Edits to an antibody Fv directed at FeoA1

The target is FeoA1 from Rhodospirillales: MTHQELDGIVTLADLLPSQEAEIVRIETDDTVFKRRMQSLGVVLGTRVSLHRSAPLGDPRIYTLMGYSLGLRNAEARQIRVRVK

The starting Fv, with each chain numbered sequentially, is: VH: QVQLQESGPGLVKPSETLSLTCTVSGGSIDDWLYSWGWIRQPPGKGLEWIGSILSTDLTTYNPSLKSRVTISVDTSKNQFSLKMNSMTAADTAVYYCARIDPDEDDSFVFFFGHLFSYWGQGTLVTVSS VL: QSALTQPPSVSGAPGQRVAISCTGSSADIDGFNEVHWYQQLPRTAPKLLIYGDDKRASGVPDRFSGSQSGTSASLVITGLQPEDEADYFCQSFLIKKATWVFGTGTKVTVL

The two are predicted to dock like this:
Amino acid sequence: MTHQELDGIVTLADLLPSQEAEIVRIETDDTVFKRRMQSLGVVLGTRVSLHRSAPLGDPRIYTLMGYSLGLRNAEARQIRVRVK
Amino acid sequence: QVQLQESGPGLVKPSETLSLTCTVSGGSIDDWLYSWGWIRQPPGKGLEWIGSILSTDLTTYNPSLKSRVTISVDTSKNQFSLKMNSMTAADTAVYYCARIDPDEDDSFVFFFGHLFSYWGQGTLVTVSS
Amino acid sequence: QSALTQPPSVSGAPGQRVAISCTGSSADIDGFNEVHWYQQLPRTAPKLLIYGDDKRASGVPDRFSGSQSGTSASLVITGLQPEDEADYFCQSFLIKKATWVFGTGTKVTVL
């Protein structure tokens, strides 16, 4: 990535319902988690949106690459996105 | 046990719109966990996913069909529907509806819309003048 | 271009072993992309047989098994029975194309 405008960069867990964003990077020390997310298409430039939350707010359903993925908020906070 | 039944016309004229309905019994269509999909199979050929709807309002479509397909839900009737515009002879097929179950096998993620677990009996749609 | 390639047919005598391959690009099968298998008896709807590469659906006999290795997946039927004569389809999700795909289908004939 050539450079990064910090304005509008938040975590995936910070998205509001139906809000769209693009994946910037995964910031984690857990290499197993990072590889798993990358294999699911959580890579630079992937468009993602929050569809809805489970009744207690965790986990939440995200839509990317034409499919839906549930993530717990603890995992989603490790994924940086740029809000559109 | 959930059961699915397709209904709609068996004959459609070229260029017209196909409209099919799937009636769900033994379960609720607005259950948070499930997706509901349409799949078709031309006579003697393989299966093609058309599209699916998760949680009554999140639709996804096969990119090759997306421009002419709409899937919708009527929760009061426990039904979901397929509309496909601009039908041609190549669209002649058996059309199936299905419940698509989540795959919950991972410590990090829940996969929605992965397993075509229950299928309707199918309805043949012929496109002919 | 078809996304998941299967042999058009395989055959075996009762009691024999048959194997059905399901091949795509390494991005289609490799790693995260689990493969599912469906059985379609004549004039019936498909039925889930194997999911998550190797897990049998409820009621499926243990003579059916699935596996994935690198660029392909395999369905194996041991102890082949006359009632196993059917069409078999693999299925996976293509992340780069954002689409669900079924394999081309394999007819199993019991001799």

All structures and binding outcomes here are computed predictions, with no experimental measurements behind them.

Design 1 changes heavy serine 55 to alanine, heavy leucine 58 to alanine, heavy valine 109 to glutamine and light isoleucine 95 to phenylalanine. The starting Fv cannot be placed reliably on the target, so its contacts are unknown. With these edits, engagement will likely be impaired. Placement remains uncertain, leaving no structural explanation.

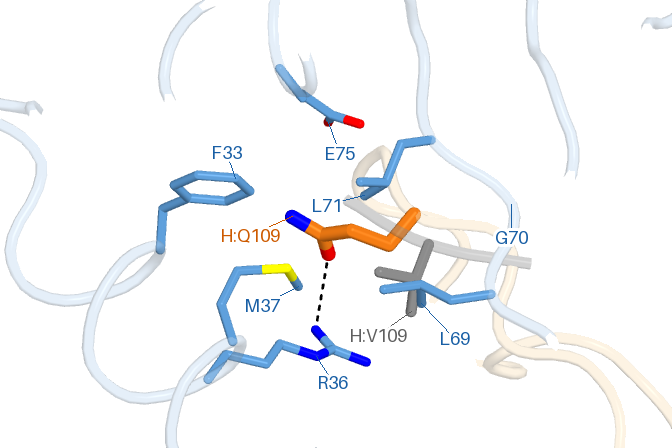
Heavy valine 109 to glutamine near target Phe33, Met37 and Leu69, with the old side chain gray, the new one orange and target residues blue. The close-ups each come from a single predicted structure, whose polar contacts are dashed; the text follows the consensus of the predictions, so the two can differ.

Design 2, also built on the starting Fv, changes heavy phenylalanine 108 to glycine and heavy valine 109 to isoleucine in CDR-H3. The pair is predicted to favor complex formation, and this becomes the current lead. A defined complex emerges, with heavy Ile109 against target Arg36, Met37 and Leu69, and heavy Gly108 grazing target Arg72 and Glu75. Losing the ring may let the loop settle while isoleucine fills a largely nonpolar site, but neither edit is tested alone.

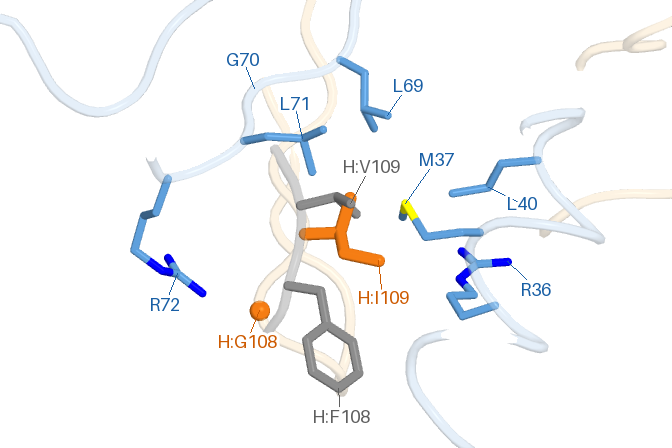
Heavy valine 109 to isoleucine and phenylalanine 108 to glycine, with target Arg36, Met37, Leu69 and Arg72.

Design 3 changes that heavy isoleucine 109 to glutamate, along with light alanine 98 to serine at the fringe of target Met65 and Gly66. The result is a looser predicted binder than the current lead. It has no dependable placement, plausibly because a carboxylate is costly to bury beside methionine and leucine.

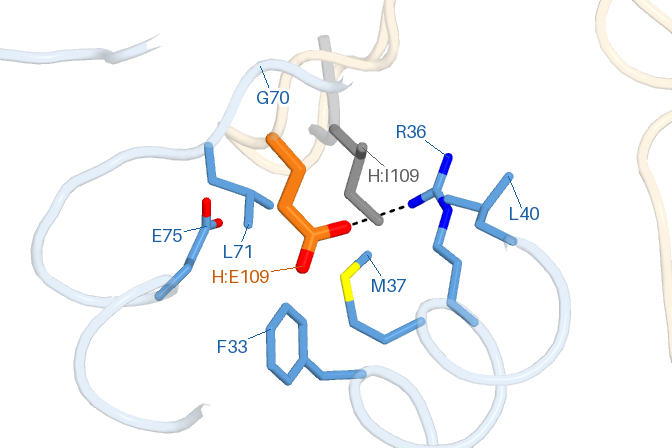
Heavy isoleucine 109 to glutamate, with target Phe33, Arg36, Met37 and Leu40.

Design 4 changes heavy aspartate 57 to glutamine, aspartate 105 to tryptophan and phenylalanine 110 to asparagine. The first aspartate engages target His51 and Arg52, the second pairs with target Arg36, and the phenylalanine lies on target Gly70, their backbones hydrogen-bonded. If these edits are applied, predicted binding falls sharply. No clear complex remains, perhaps because two salt bridges and an aromatic contact are removed together.

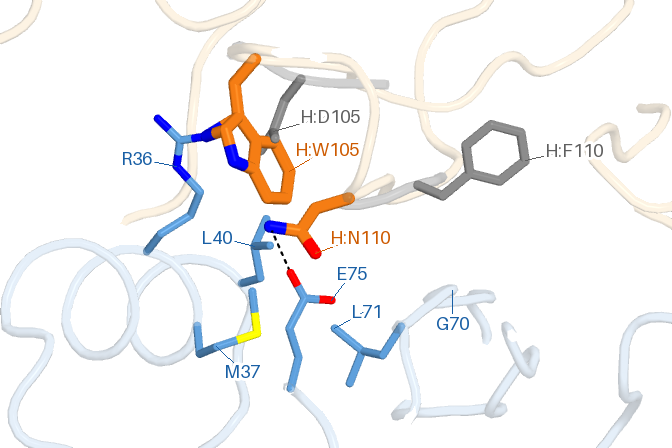
Heavy phenylalanine 110 to asparagine and aspartate 105 to tryptophan, with target Arg36 and Gly70.

Design 5 changes heavy leucine 54 to aspartate, heavy phenylalanine 112 to tyrosine and light isoleucine 95 to leucine. On the target, the old leucine skims Ile61 and Ser68, the phenylalanine contacts Ile61 and Ser68 through Gly70, and the isoleucine meets Leu40. According to the model, the edits likely enhance binding, and all are carried forward. Heavy Asp54 hydrogen-bonds to target His51 and forms a salt bridge with target Arg52, replacing bonds made by heavy Asp57. Heavy Tyr112 and Ser55 also hydrogen-bond to that arginine, while light Leu95 rests on target Tyr67. The richer polar network may explain the gain.

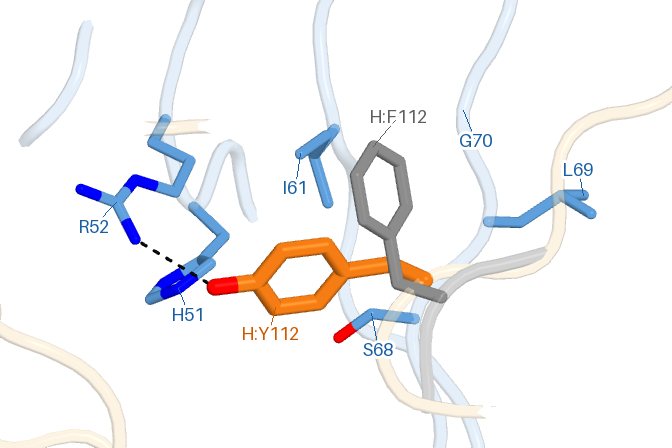
Heavy phenylalanine 112 to tyrosine, with target His51, Arg52, Ile61 and Ser68.

Design 6 changes heavy threonine 56 to arginine, heavy threonine 60 to asparagine, heavy serine 107 to leucine and light asparagine 33 to valine. Heavy Thr56 rests on target His51, heavy Thr60 and Ser107 brush target Gly66 and Arg36 respectively, and light Asn33 has no stable partner. Next to the current lead, this variant is predicted to bind far better, and replaces it. Heavy Leu107 lies against target Val32 and Arg36. Light Val33 meets target Leu40 and Tyr67, and its backbone hydrogen-bonds to target Arg36. The added nonpolar contact, with a new salt bridge from heavy Glu104 to target Arg72, probably outweighs any repulsion between heavy Arg56 and target Arg52.

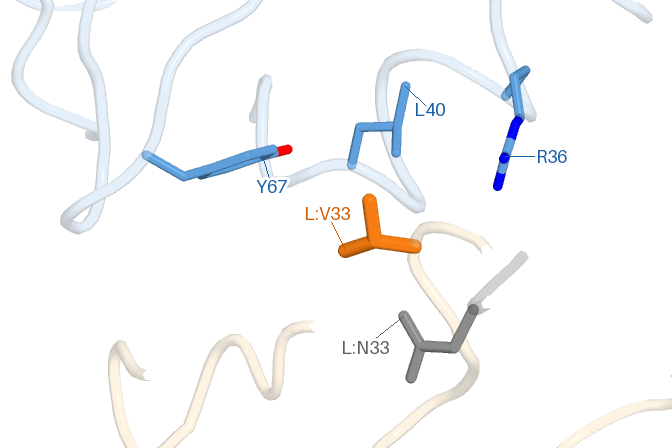
Light asparagine 33 to valine, with target Arg36, Leu40 and Tyr67.

Design 7 changes heavy aspartate 54 to glycine, asparagine 60 to serine, leucine 107 to isoleucine and histidine 114 to phenylalanine. The aspartate and leucine sit as described, the asparagine grazes target Gly66 and Tyr67, and the histidine touches target Tyr67 and hydrogen-bonds to the target Ser68 backbone. Engagement is expected to be greatly impaired. Heavy Ile107 still reaches the target helix, but the other three positions disengage, suggesting that the lost polar bonds matter.

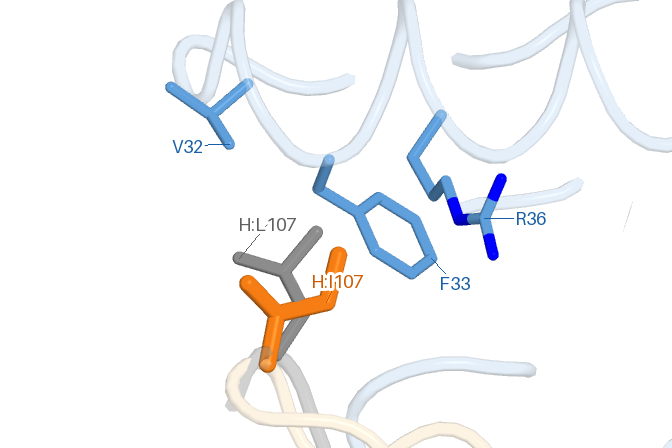
Heavy leucine 107 to isoleucine, with target Val32, Phe33 and Arg36.

Design 8 changes heavy phenylalanine 110 to tyrosine, heavy phenylalanine 111 to isoleucine, light valine 33 to asparagine and light threonine 99 to valine. On the target, the first ring covers Ile61 and Gly70, the second Leu40 and Leu69, and the valine Leu40 and Tyr67; the threonine makes no lasting contact. Relative to the current lead, the edits seem to disfavor the modelled complex. Light Asn33 only brushes the target, heavy Ile111 loses target Leu40, and heavy Tyr110 trades target Ile61 for Pro59. Thinner coverage of target Leu40 is a possible cause.

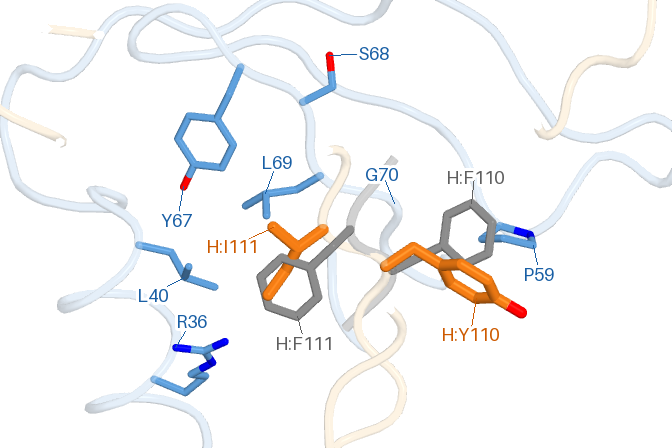
Heavy phenylalanine 110 to tyrosine and phenylalanine 111 to isoleucine, with target Leu40, Pro59, Leu69 and Gly70.

Design 9 changes heavy tryptophan 32 to tyrosine, over target Ala54 and Pro55, and heavy histidine 114 to valine, at target Tyr67 and Ser68. The resulting binder is computed to be looser than the current lead. Heavy Tyr32 keeps both neighbors, whereas heavy Val114 loses contact, which points tentatively to the missing histidine.

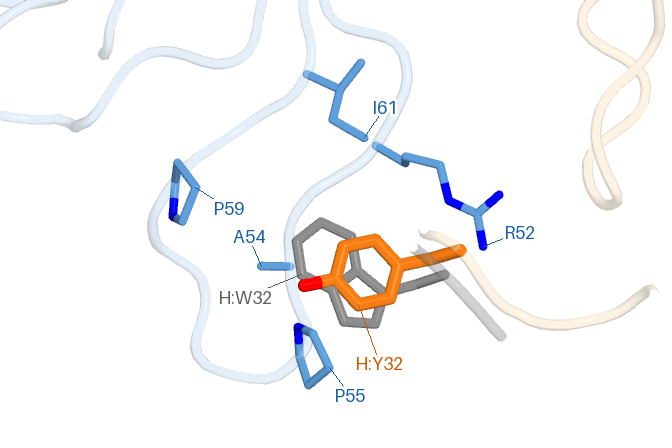
Heavy tryptophan 32 to tyrosine, with target Ala54 and Pro55.

Design 10 changes heavy serine 55 to aspartate, phenylalanine 110 to tryptophan and phenylalanine 111 to isoleucine. The serine hydrogen-bonds to target Arg52, and the rings cover target Leu40, Ile61, Leu69 and Gly70. With these edits, predicted binding stays about flat, and the current lead is retained. Heavy Asp55 forms a salt bridge with target Arg52, heavy Trp110 holds target Gly70, and heavy Ile111 shifts to target Tyr67. Such gains may balance losses elsewhere, including the heavy Glu104 salt bridge.

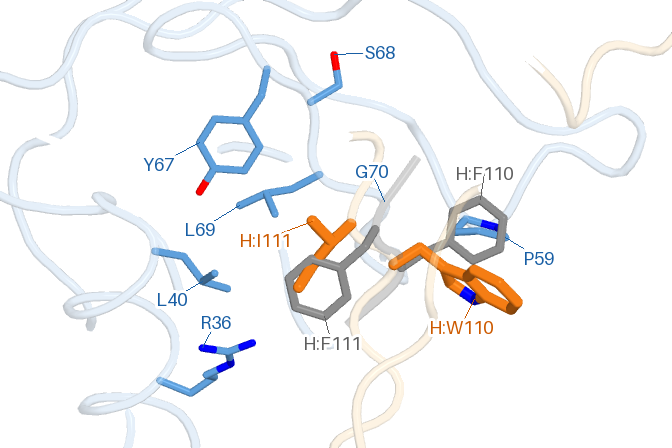
Heavy phenylalanine 110 to tryptophan and phenylalanine 111 to isoleucine, with target Leu40, Tyr67, Leu69 and Gly70.

Design 11 changes heavy arginine 56 to asparagine, heavy leucine 107 to tyrosine, heavy tyrosine 112 to proline and light phenylalanine 32 to leucine. In order, the old residues touch target Arg52, Val32 and Arg36, Ile61 and Ser68, and Arg36 again. The model indicates that the edits likely diminish binding greatly. The edited heavy positions stay in contact, but light Leu32 loses its backbone hydrogen bond and heavy His114 leaves target Tyr67. Proline may distort the loop, although its effect is not isolated.

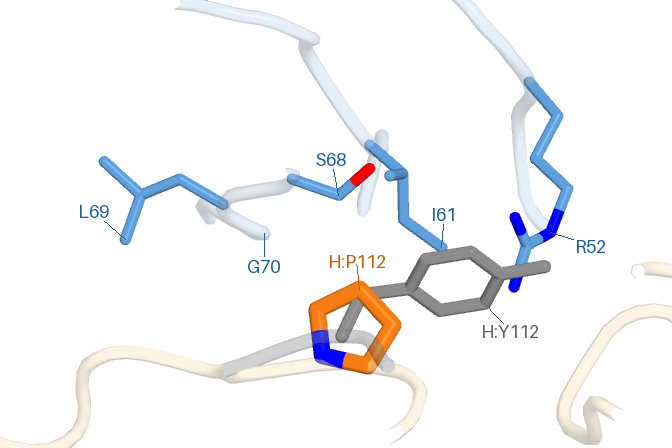
Heavy tyrosine 112 to proline, with target Ile61, Ser68 and Leu69.

Design 12 changes heavy glutamate 104, heavy phenylalanine 111 and light leucine 95, each to tyrosine. On the target, the glutamate pairs with Arg72, the phenylalanine covers Leu40 and Leu69, and the leucine sits among Leu40, Met65 and Tyr67. Compared with the current lead, the variant is predicted to bind far worse. The salt bridge disappears and light Tyr95 loses target Met65, while heavy Tyr111 keeps its partners. Extra bulk and hydroxyl groups may also suit this nonpolar patch poorly.

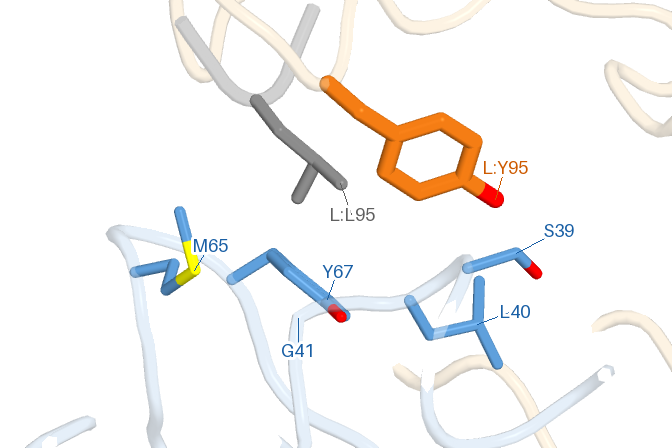
Light leucine 95 to tyrosine, with target Leu40, Met65 and Tyr67.

Design 13 changes heavy phenylalanine 110 to tryptophan at target Ile61 and Gly70, heavy histidine 114 to valine at target Tyr67 and Ser68, and light glutamate 34 to aspartate, just within reach of target Arg36. Engagement is expected to be impaired. Heavy Trp110 preserves its contacts and light Asp34 gains a salt bridge to target Arg36, but light Val33 loses its bond to that arginine. Heavy Val114 again disengages, a plausible contributor.

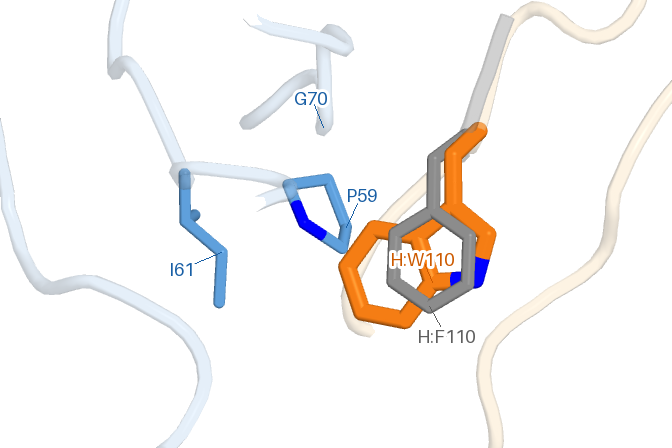
Heavy phenylalanine 110 to tryptophan, with target Pro59, Ile61 and Gly70.

Design 14 changes heavy phenylalanine 110 to asparagine, phenylalanine 111 to leucine and tyrosine 112 to histidine. Together these rings cover target Leu40, Ile61 and Ser68 through Gly70. The edits are predicted to strongly disfavor complex formation. The Fv can no longer be placed with confidence, probably because so much central nonpolar surface is removed.

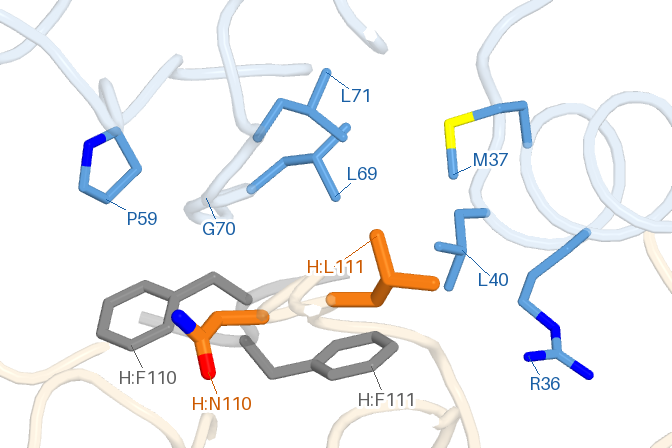
Heavy phenylalanine 111 to leucine and phenylalanine 110 to asparagine, with target Leu40, Leu69 and Gly70.

Design 15 changes heavy tryptophan 32 to tyrosine, at target Ala54 and Pro55, and heavy phenylalanine 110 to tryptophan, at target Ile61 and Gly70. The result is a much looser predicted binder than the current lead. Heavy Tyr32 adds contact with target Arg52, heavy Trp110 moves from target Ile61 to Pro59, and heavy His114 leaves target Tyr67. Both edits appeared earlier with milder outcomes, and the contacts do not readily explain a loss this large.

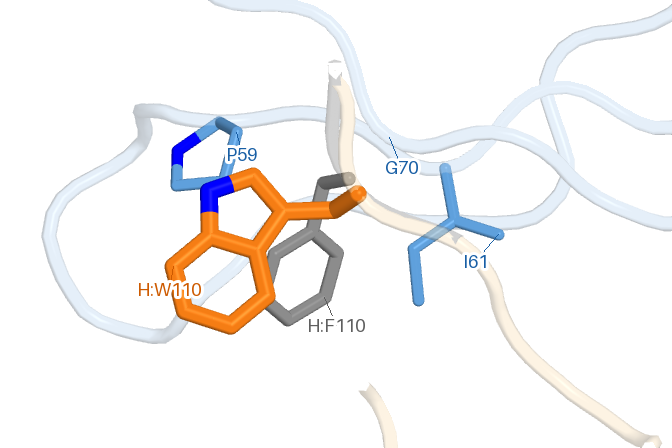
Heavy phenylalanine 110 to tryptophan, beside target Pro59, Ile61 and Gly70.

Design 16 changes heavy phenylalanine 110 to isoleucine, heavy tyrosine 112 to arginine and light phenylalanine 32 to alanine. The heavy rings cover target Ile61, Ser68 and Gly70, and the light residue's backbone bonds to target Arg36. With these edits, predicted binding drops steeply. Heavy Ile110 and light Ala32 keep their backbone bonds, but heavy Arg112 lies close to target Arg52 and heavy His114 loses its contacts. Charge repulsion may displace the loop.

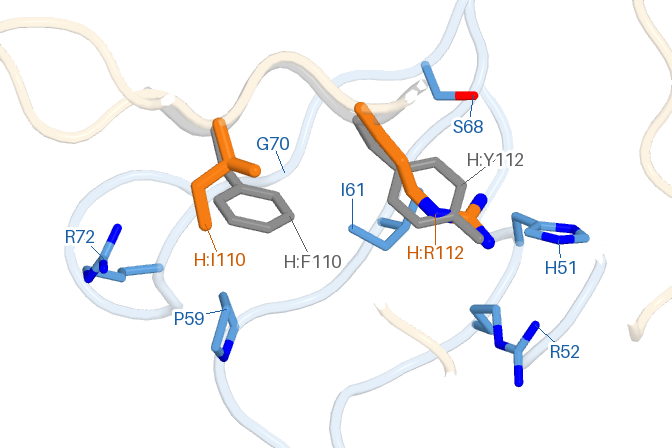
Heavy phenylalanine 110 to isoleucine and tyrosine 112 to arginine, with target Arg52, Pro59, Ile61 and Gly70.

The best overall is design 6, which carries the edits of designs 2, 5 and 6 and is predicted to bind far better than the starting Fv, through a confidently modelled interface: VH: QVQLQESGPGLVKPSETLSLTCTVSGGSIDDWLYSWGWIRQPPGKGLEWIGSIDSRDLTNYNPSLKSRVTISVDTSKNQFSLKMNSMTAADTAVYYCARIDPDEDDLGIFFYGHLFSYWGQGTLVTVSS VL: QSALTQPPSVSGAPGQRVAISCTGSSADIDGFVEVHWYQQLPRTAPKLLIYGDDKRASGVPDRFSGSQSGTSASLVITGLQPEDEADYFCQSFLLKKATWVFGTGTKVTVL

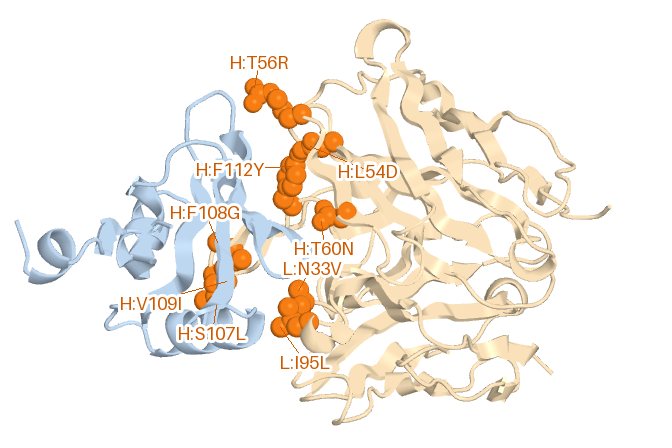
The final complex, with the target pale blue, the binder pale orange and side chains that differ from the start as orange spheres.

The predictions favor a hydrophobic CDR-H3 spanning the target's helix and its Tyr67 to Leu71 strand. Aliphatic heavy Leu107 and Ile109 flank Gly108 and meet the helix. Heavy Phe110, Phe111 and Tyr112 cover the strand, with a backbone hydrogen bond to target Gly70, and heavy His114 bonds to the target Ser68 backbone. Modestly sized nonpolar residues at light 33 and 95 enclose target Leu40 and Tyr67, while heavy Trp32 covers target Ala54 and Pro55. The target's arginines favor polar partners: heavy Asp54 and Ser55 for Arg52, heavy Glu104 for Arg72, and the light 32 and 33 backbone for Arg36.

The predictions argue against polar residues at heavy 109, asparagine at heavy 110, proline or arginine at heavy 112, nonpolar replacements for heavy His114, tyrosine at heavy 32 and aromatics at light 95. Because every design combines edits, these individual preferences remain inferences.